# Shaping a nanobody interface on a SnoaL-like protein

The starting design was a nanobody modelled against a strand and a neighbouring helix of a SnoaL-like domain-containing protein from Corynebacterium. All structures and binding outcomes here were computed, and none was measured.

Target sequence: MTDCQKNPALTSVFRIRDAINSRNLTGLEELFTEDFLDLTDPSGSPRGVEGYMKTLEHFARTLGMHVEEEAIIETPDRIIARVTEHGKGVASIHGEEAAGRPYTIDAVHIFHTRGDLIAAHWGLRNSLDMLVQLGLVEPPRGRK

Starting nanobody: EVQLVESGGGLVQAGGSLRLSCVASGIDFGNHRRAWYRQPPGNERDWVATILLDYTDYADSVKGRFTVSRDNAKNTLYLQMNSLEPEDTATYYCWDGFARIWGQGTLVTVSS

This is the structural model for those sequences.
Amino acid sequence: MTDCQKNPALTSVFRIRDAINSRNLTGLEELFTEDFLDLTDPSGSPRGVEGYMKTLEHFARTLGMHVEEEAIIETPDRIIARVTEHGKGVASIHGEEAAGRPYTIDAVHIFHTRGDLIAAHWGLRNSLDMLVQLGLVEPPRGRK
Amino acid sequence: EVQLVESGGGLVQAGGSLRLSCVASGIDFGNHRRAWYRQPPGNERDWVATILLDYTDYADSVKGRFTVSRDNAKNTLYLQMNSLEPEDTATYYCWDGFARIWGQGTLVTVSS
């Protein structure tokens, strides 16, 4: 297999992971282009850097999430990360019955890149599996 | 079928060196996070080293002594262990984070 060209923004993607896992997002805004958009929510207006930073803060502090990249695909202007997200239920978010219950889910994040900066983000998290693990939803009928 | 098979374990004197191999089959693992763990006798499995693309990381207890690497053409993960200590005695397992599978393990015994 021919090696793909390294994407200079890869270390920026790793810094986002490190920031979430360390609960410290200081200076992370510098990783994004001025015109950055988070495209994750198709039903709402895309958010800029400020909005995405609030999402990352929520992941890091409110949810106490831990993220590990399990696979990375690089192209000249995209980085695709398959990740594992670990967490526990949070009473104020998931209700008292889910509080402290662990979950582990898969997610995929796609970053549009421009040089060493991130210009867009889209993500998909296995939220149904999370809710099943938290005891908030019954598993779909069939194999568990 | 996706499998990981470790080899290279054995008995070695303290201060010695050993290289472990983990051959993967079934799919190309080149862009996956791969890792080594170890389970000392009577203890839990502990993380040792991780490699993802060209990036590596190590447990504090092995930094400077162990080196993780890969040969993508052979679909093989390596752990070079130098300056071995009796505390390094364990069964060593390789792990693929994307496939979420373990190998069967290879035993390393370091005698004083």

Numbering runs sequentially along each chain, not by an antibody scheme, and residues belong to the binder unless marked as the target's.

In CDR1, N31 and R33 formed backbone hydrogen bonds with target I72 and E70, respectively, and R33 made salt bridges with target E68 and E70. In CDR2, L52, L53 and Y55 covered a hydrophobic patch at target F14 and I72, while D54 paired with target K6. In CDR3, F98 rested on target A71 and R82. R100 lay near that same arginine, hydrogen-bonded to target T84 and paired with target D106.

Each mutant was built from and compared with the baseline, the best design up to that point.

## CDR2 and the patch between helix and strand

Mutant 1 combined D to I at position 28, L to A at position 52 and G to P at position 97. Taken as a whole, it was predicted to bind far less tightly than the baseline. No reliable pose emerged. Alanine could plausibly have left a gap where L52 had met target F14 and I72, and proline may have strained CDR3. D28 had made no lasting contact.

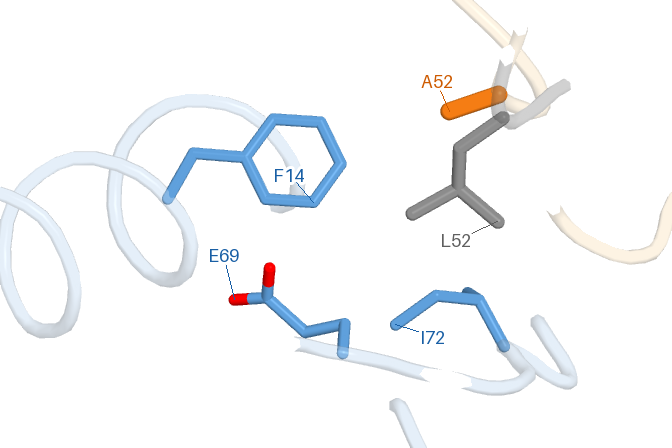
L to A at position 52, laid onto the earlier pose, with the old side chain gray, the new one orange and target F14, E69 and I72 blue. Throughout, dashed lines are the polar contacts of just the one model drawn; only those that persist from model to model count as bonds in the text.

Mutant 2 carried D to R at position 54, Y to R at position 55, G to N at position 97 and R to K at position 100. The computed effect on binding was favorable, and this became the baseline.

R54 formed a salt bridge with target E74, although it lay against the like-charged target K6. R55 kept the packing on target F14 and paired with target D18, despite target R17 nearby. Arginine can do both because its charge sits at the end of a hydrocarbon stem. N97 hydrogen-bonded to target E70, while K100 gave up the old arginine's contacts, including the potentially repulsive one with target R82. L52 gained packing on target E69, and L53 on target L10 and E74, but F98 lost its backbone hydrogen bond to target R82. No single replacement could be credited.

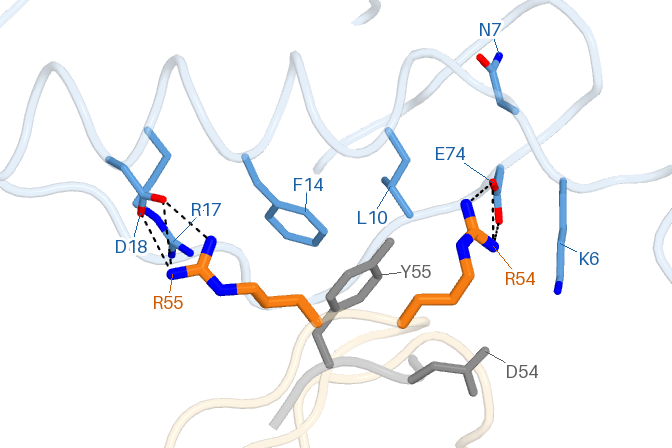
D to R at position 54 and Y to R at position 55, with target K6, F14, R17, D18 and E74.

Mutant 3 introduced H to D at position 32, L to M at position 52 and R to H at position 55. So edited, the binder was expected to bind much less strongly, and it could not be placed with confidence. H32 had grazed target E70, so aspartate there may have been repelled. Histidine, shorter and mostly neutral, probably could not reproduce the bridge from R55 to target D18.

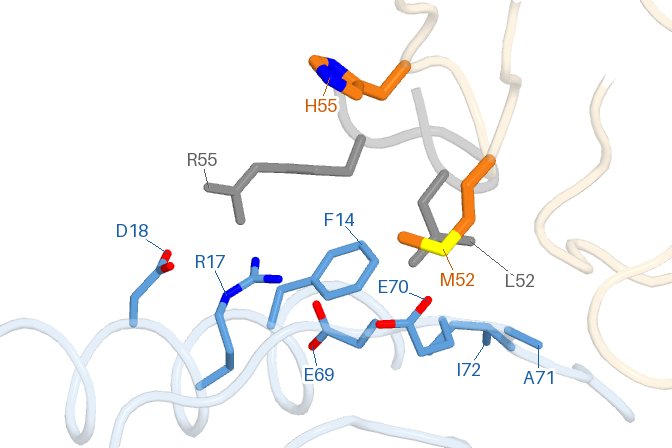
L to M at position 52 and R to H at position 55, with target F14, D18 and I72.

Mutant 4 had R to K at position 33, L to A at position 53, R to H at position 54 and N to D at position 97. It was dropped, with far worse predicted binding and no dependable pose. The old contacts suggested several costs: less hydrophobic surface against target L10 and I72, a lost bridge to target E74, and a negative charge beside target E70.

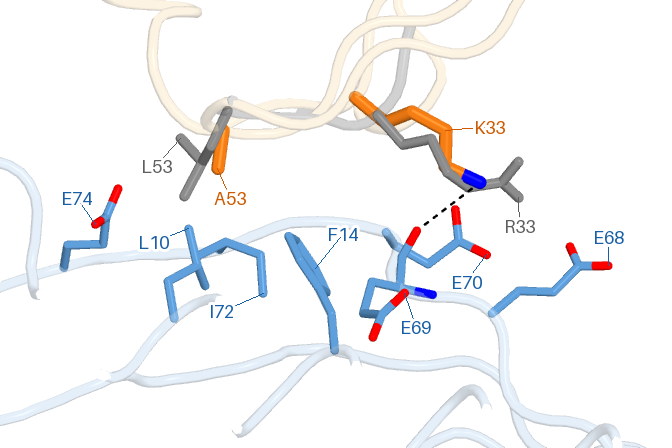
R to K at position 33 and L to A at position 53, with target L10, E68, E70 and I72.

Mutant 5 joined L to R at position 52, R to G at position 54 and R to E at position 55. Taken together, these were predicted to leave binding far looser than in the baseline. The pose was unresolved, but a charge at position 52 probably suited the hydrophobic patch poorly, and E55 may have repelled target D18.

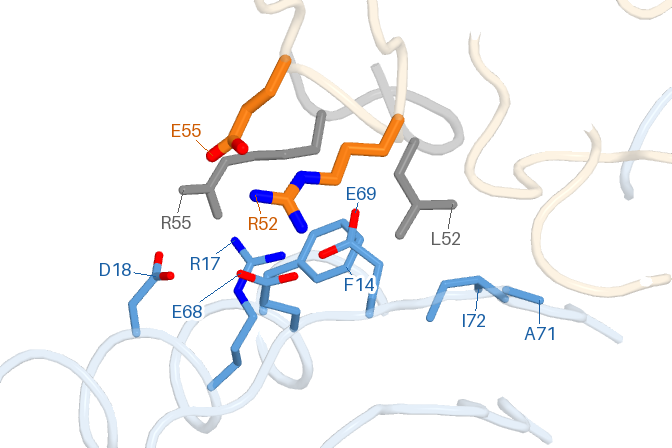
L to R at position 52 and R to E at position 55, with target F14, R17, D18 and I72.

## The strand edge and its charged surroundings

Mutant 6 combined N to E at position 31, L to I at position 53 and F to M at position 98. The modelled effect on binding was strongly unfavorable, and no convincing pose was found. Glutamate added negative charge near an already acidic strand. The other replacements stayed hydrophobic but changed shape, possibly disturbing the fit against target I72 and A71.

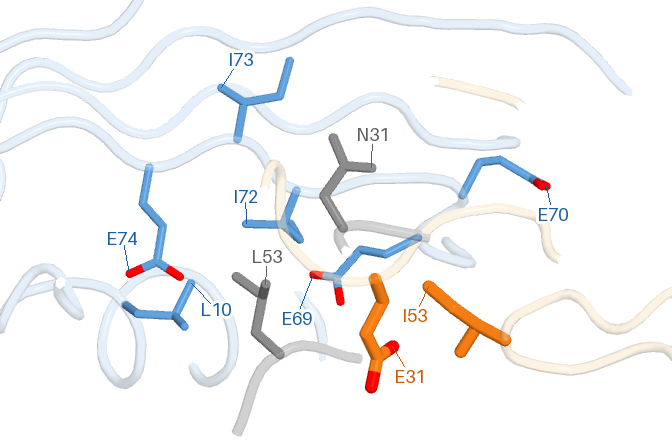
N to E at position 31 and L to I at position 53, with target L10, I72 and E74.

Mutant 7 carried H to N at position 32, R to Y at position 54 and R to K at position 55. With these replacements, the binder was expected to bind much more weakly. Its placement was uncertain, but tyrosine could not have formed the salt bridge with target E74. Keeping a positive charge at position 55 was not enough in this combination.

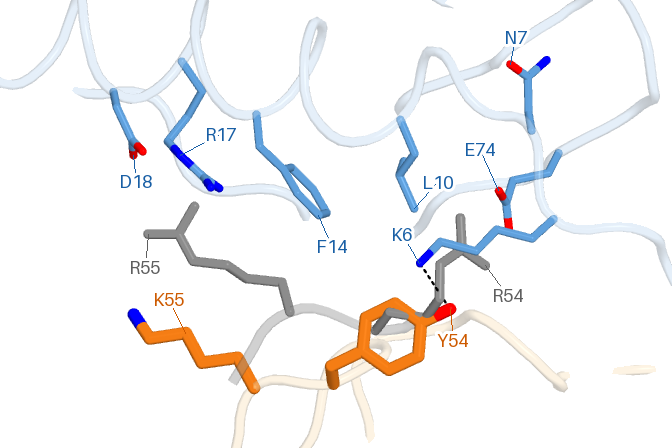
R to Y at position 54 and R to K at position 55, with target K6, F14, D18 and E74.

Mutant 8 introduced R to K at position 33, R to Q at position 54 and R to L at position 55. It was set aside as a far worse predicted binder, without a settled pose. Neutral side chains removed the charges that had paired with target E74 and D18. Lysine may also have spanned target E68 and E70 less well than arginine's broad guanidinium group.

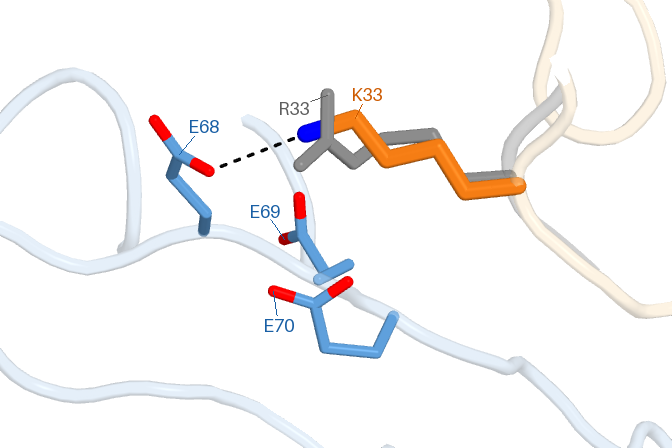
R to K at position 33, with target E68, E69 and E70.

Mutant 9 had R to Q at positions 54 and 55, N to H at position 97 and K to Y at position 100. As a whole, it was predicted to bind far less tightly than the baseline. It gave no trustworthy pose, though removing so much positive charge plausibly weakened attraction to target D18, E70 and E74.

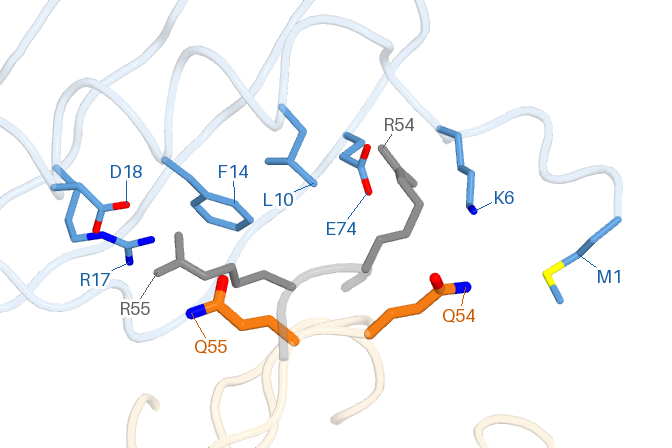
R to Q at positions 54 and 55, with target K6, F14, D18 and E74.

Mutant 10 joined D to T at position 28, R to D at position 54 and N to G at position 97. The computed effect on binding was unfavorable. D54 again paired with target K6 in place of target E74, and L53 lost its packing on that glutamate. G97 lacked the hydrogen bond to target E70, and T28 made no lasting contact. K100 gained a bridge to target D106, but the contacts along the strand appeared to be worth more.

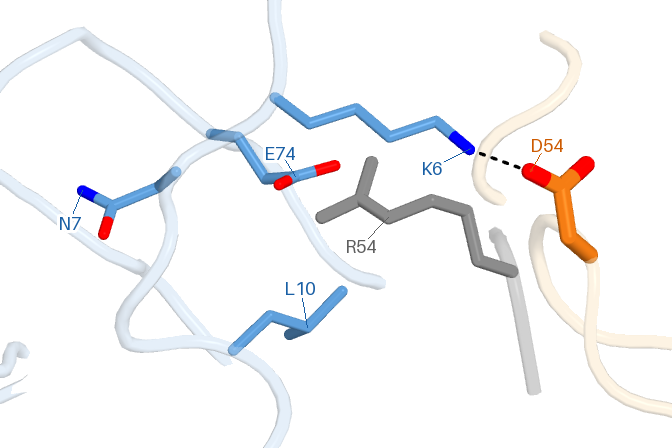
R to D at position 54, with target K6, N7, L10 and E74.

## CDR1 and CDR3 around target E70 and R82

Mutant 11 combined N to K at position 31, H to Y at position 32 and F to D at position 98. Changed this way, the binder was expected to bind much less strongly, and no reliable complex emerged. Aspartate might have paired with target R82, but it lacked the nonpolar surface that F98 had laid against target A71 and R82. The larger CDR1 residues may also have disturbed the backbone pairing.

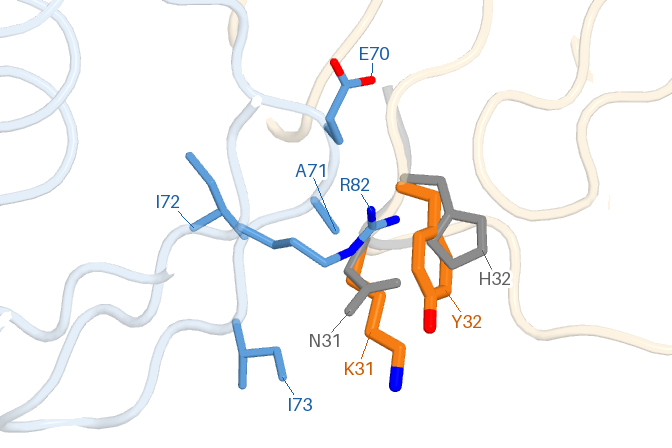
N to K at position 31 and H to Y at position 32, with target E70, A71 and I72.

Mutant 12 carried F to I at position 29, G to S at position 30 and F to L at position 98. It was kept as the new baseline, with better predicted binding. L98 lay against target E70 and R82, whereas phenylalanine had met target A71 and R82. Positions 29 and 30 made no persistent contact before or after. The contacts did not clearly explain the gain, which may have involved the shape of CDR1.

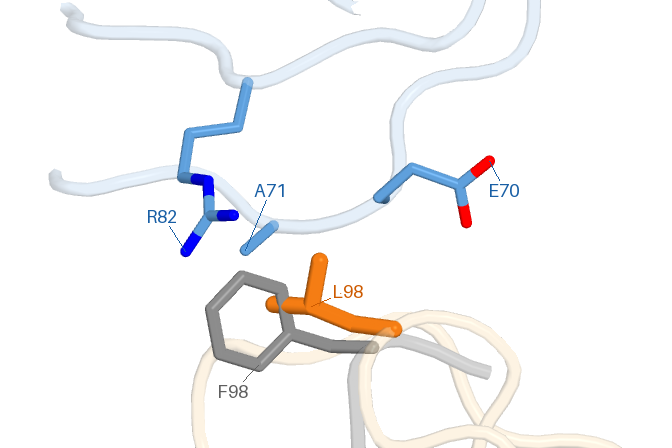
F to L at position 98, with target E70, A71 and R82.

Mutant 13 introduced R to T at position 34, N to S at position 97 and L to F at position 98. Taken together, these were predicted to tighten binding, and the mutant became the baseline. The smaller S97 preserved the hydrogen bond to target E70. The restored F98 covered target E70, A71 and R82, and K100 gained a salt bridge with target E70. Neither residue at position 34 touched the target consistently. Since both directions of the exchange at position 98 had accompanied gains, neither leucine nor phenylalanine was shown to be superior.

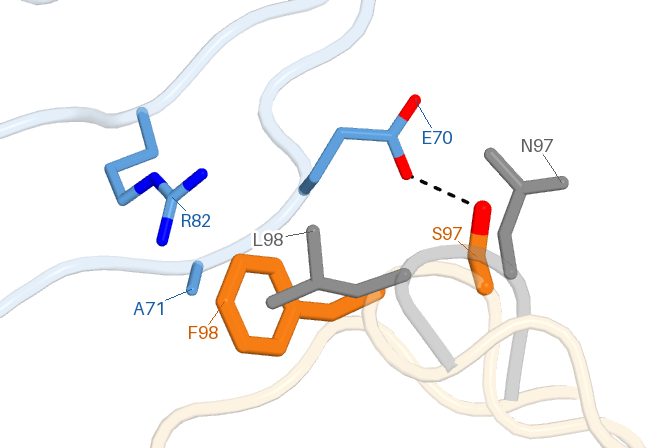
L to F at position 98 and N to S at position 97, with target E70, A71 and R82.

## The packing around target I72

Mutant 14 had N to Q at position 31, H to L at position 32 and L to V at position 52. The predicted effect on binding was strongly unfavorable, and the pose was undetermined. Valine may have been too short to span target F14, E69 and I72, while the CDR1 replacements may have upset the hydrogen bonds to the backbone of target I72.

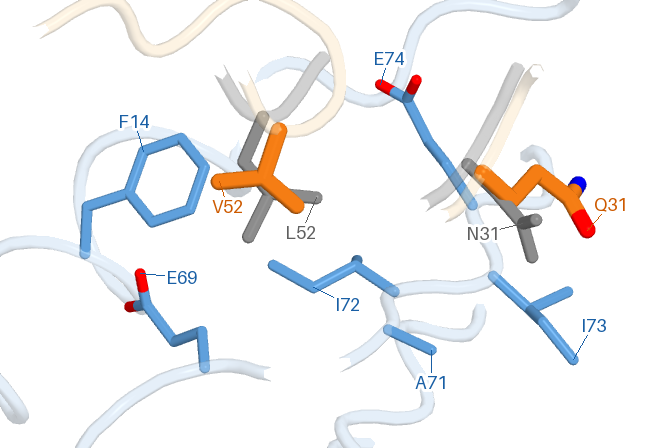
N to Q at position 31 and L to V at position 52, with target F14, E69 and I72.

Mutant 15 joined L to V at position 52, L to W at position 53 and R to I at position 55. So edited, the binder was expected to bind far more weakly. V52 still reached target F14 but lost target E69 and I72. W53 traded target L10 for target M1 and hydrogen-bonded to target E74. I55 lay against target L10 and F14 without the bridge to target D18, and R33 lost its bridge to target E68. The new contacts, including those from R54 to target N7 and L10, apparently did not repay these losses.

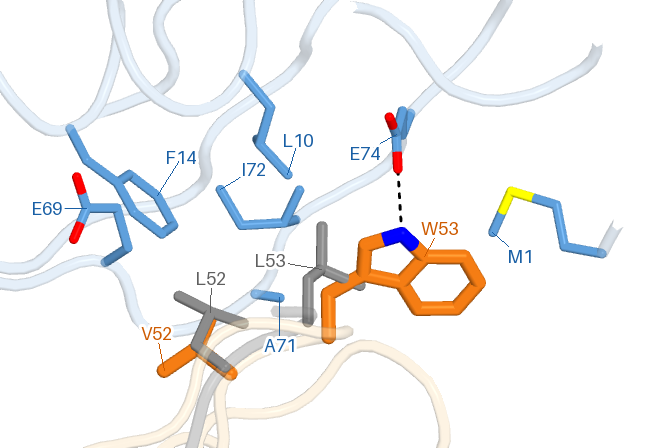
L to W at position 53 and L to V at position 52, with target M1, L10, F14, I72 and E74.

## The interface as a whole

The best design was mutant 13, predicted to bind far better than the start, with a moderately confident modelled interface. It carried R54, R55 and K100 from mutant 2, I29 and S30 from mutant 12, and its own T34 and S97.

Final nanobody: EVQLVESGGGLVQAGGSLRLSCVASGIDISNHRTAWYRQPPGNERDWVATILLRRTDYADSVKGRFTVSRDNAKNTLYLQMNSLEPEDTATYYCWDSFAKIWGQGTLVTVSS

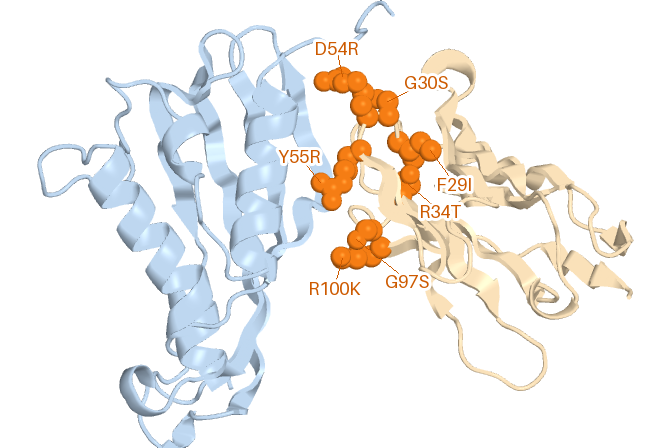
The final complex, with the target pale blue, the binder pale orange and side chains that differ from the start as orange spheres.

Because replacements always came in groups, the preferences at individual positions remained inferences. The predictions favored backbone pairing from N31 and R33 to the target strand, with positive side chains facing the acidic residues: R33 for target E68 and E70, R54 for target E74, R55 for target D18 and K100 for target E70. They also favored leucines at positions 52 and 53 over target L10, F14 and I72, a small hydrogen-bonding residue such as serine or asparagine at position 97, and phenylalanine or leucine at position 98 against target R82.

The combinations to avoid, by the same predictions, were those that altered either CDR2 leucine, replaced the arginines at positions 33, 54 or 55, or brought acidic side chains toward the target's acidic strand.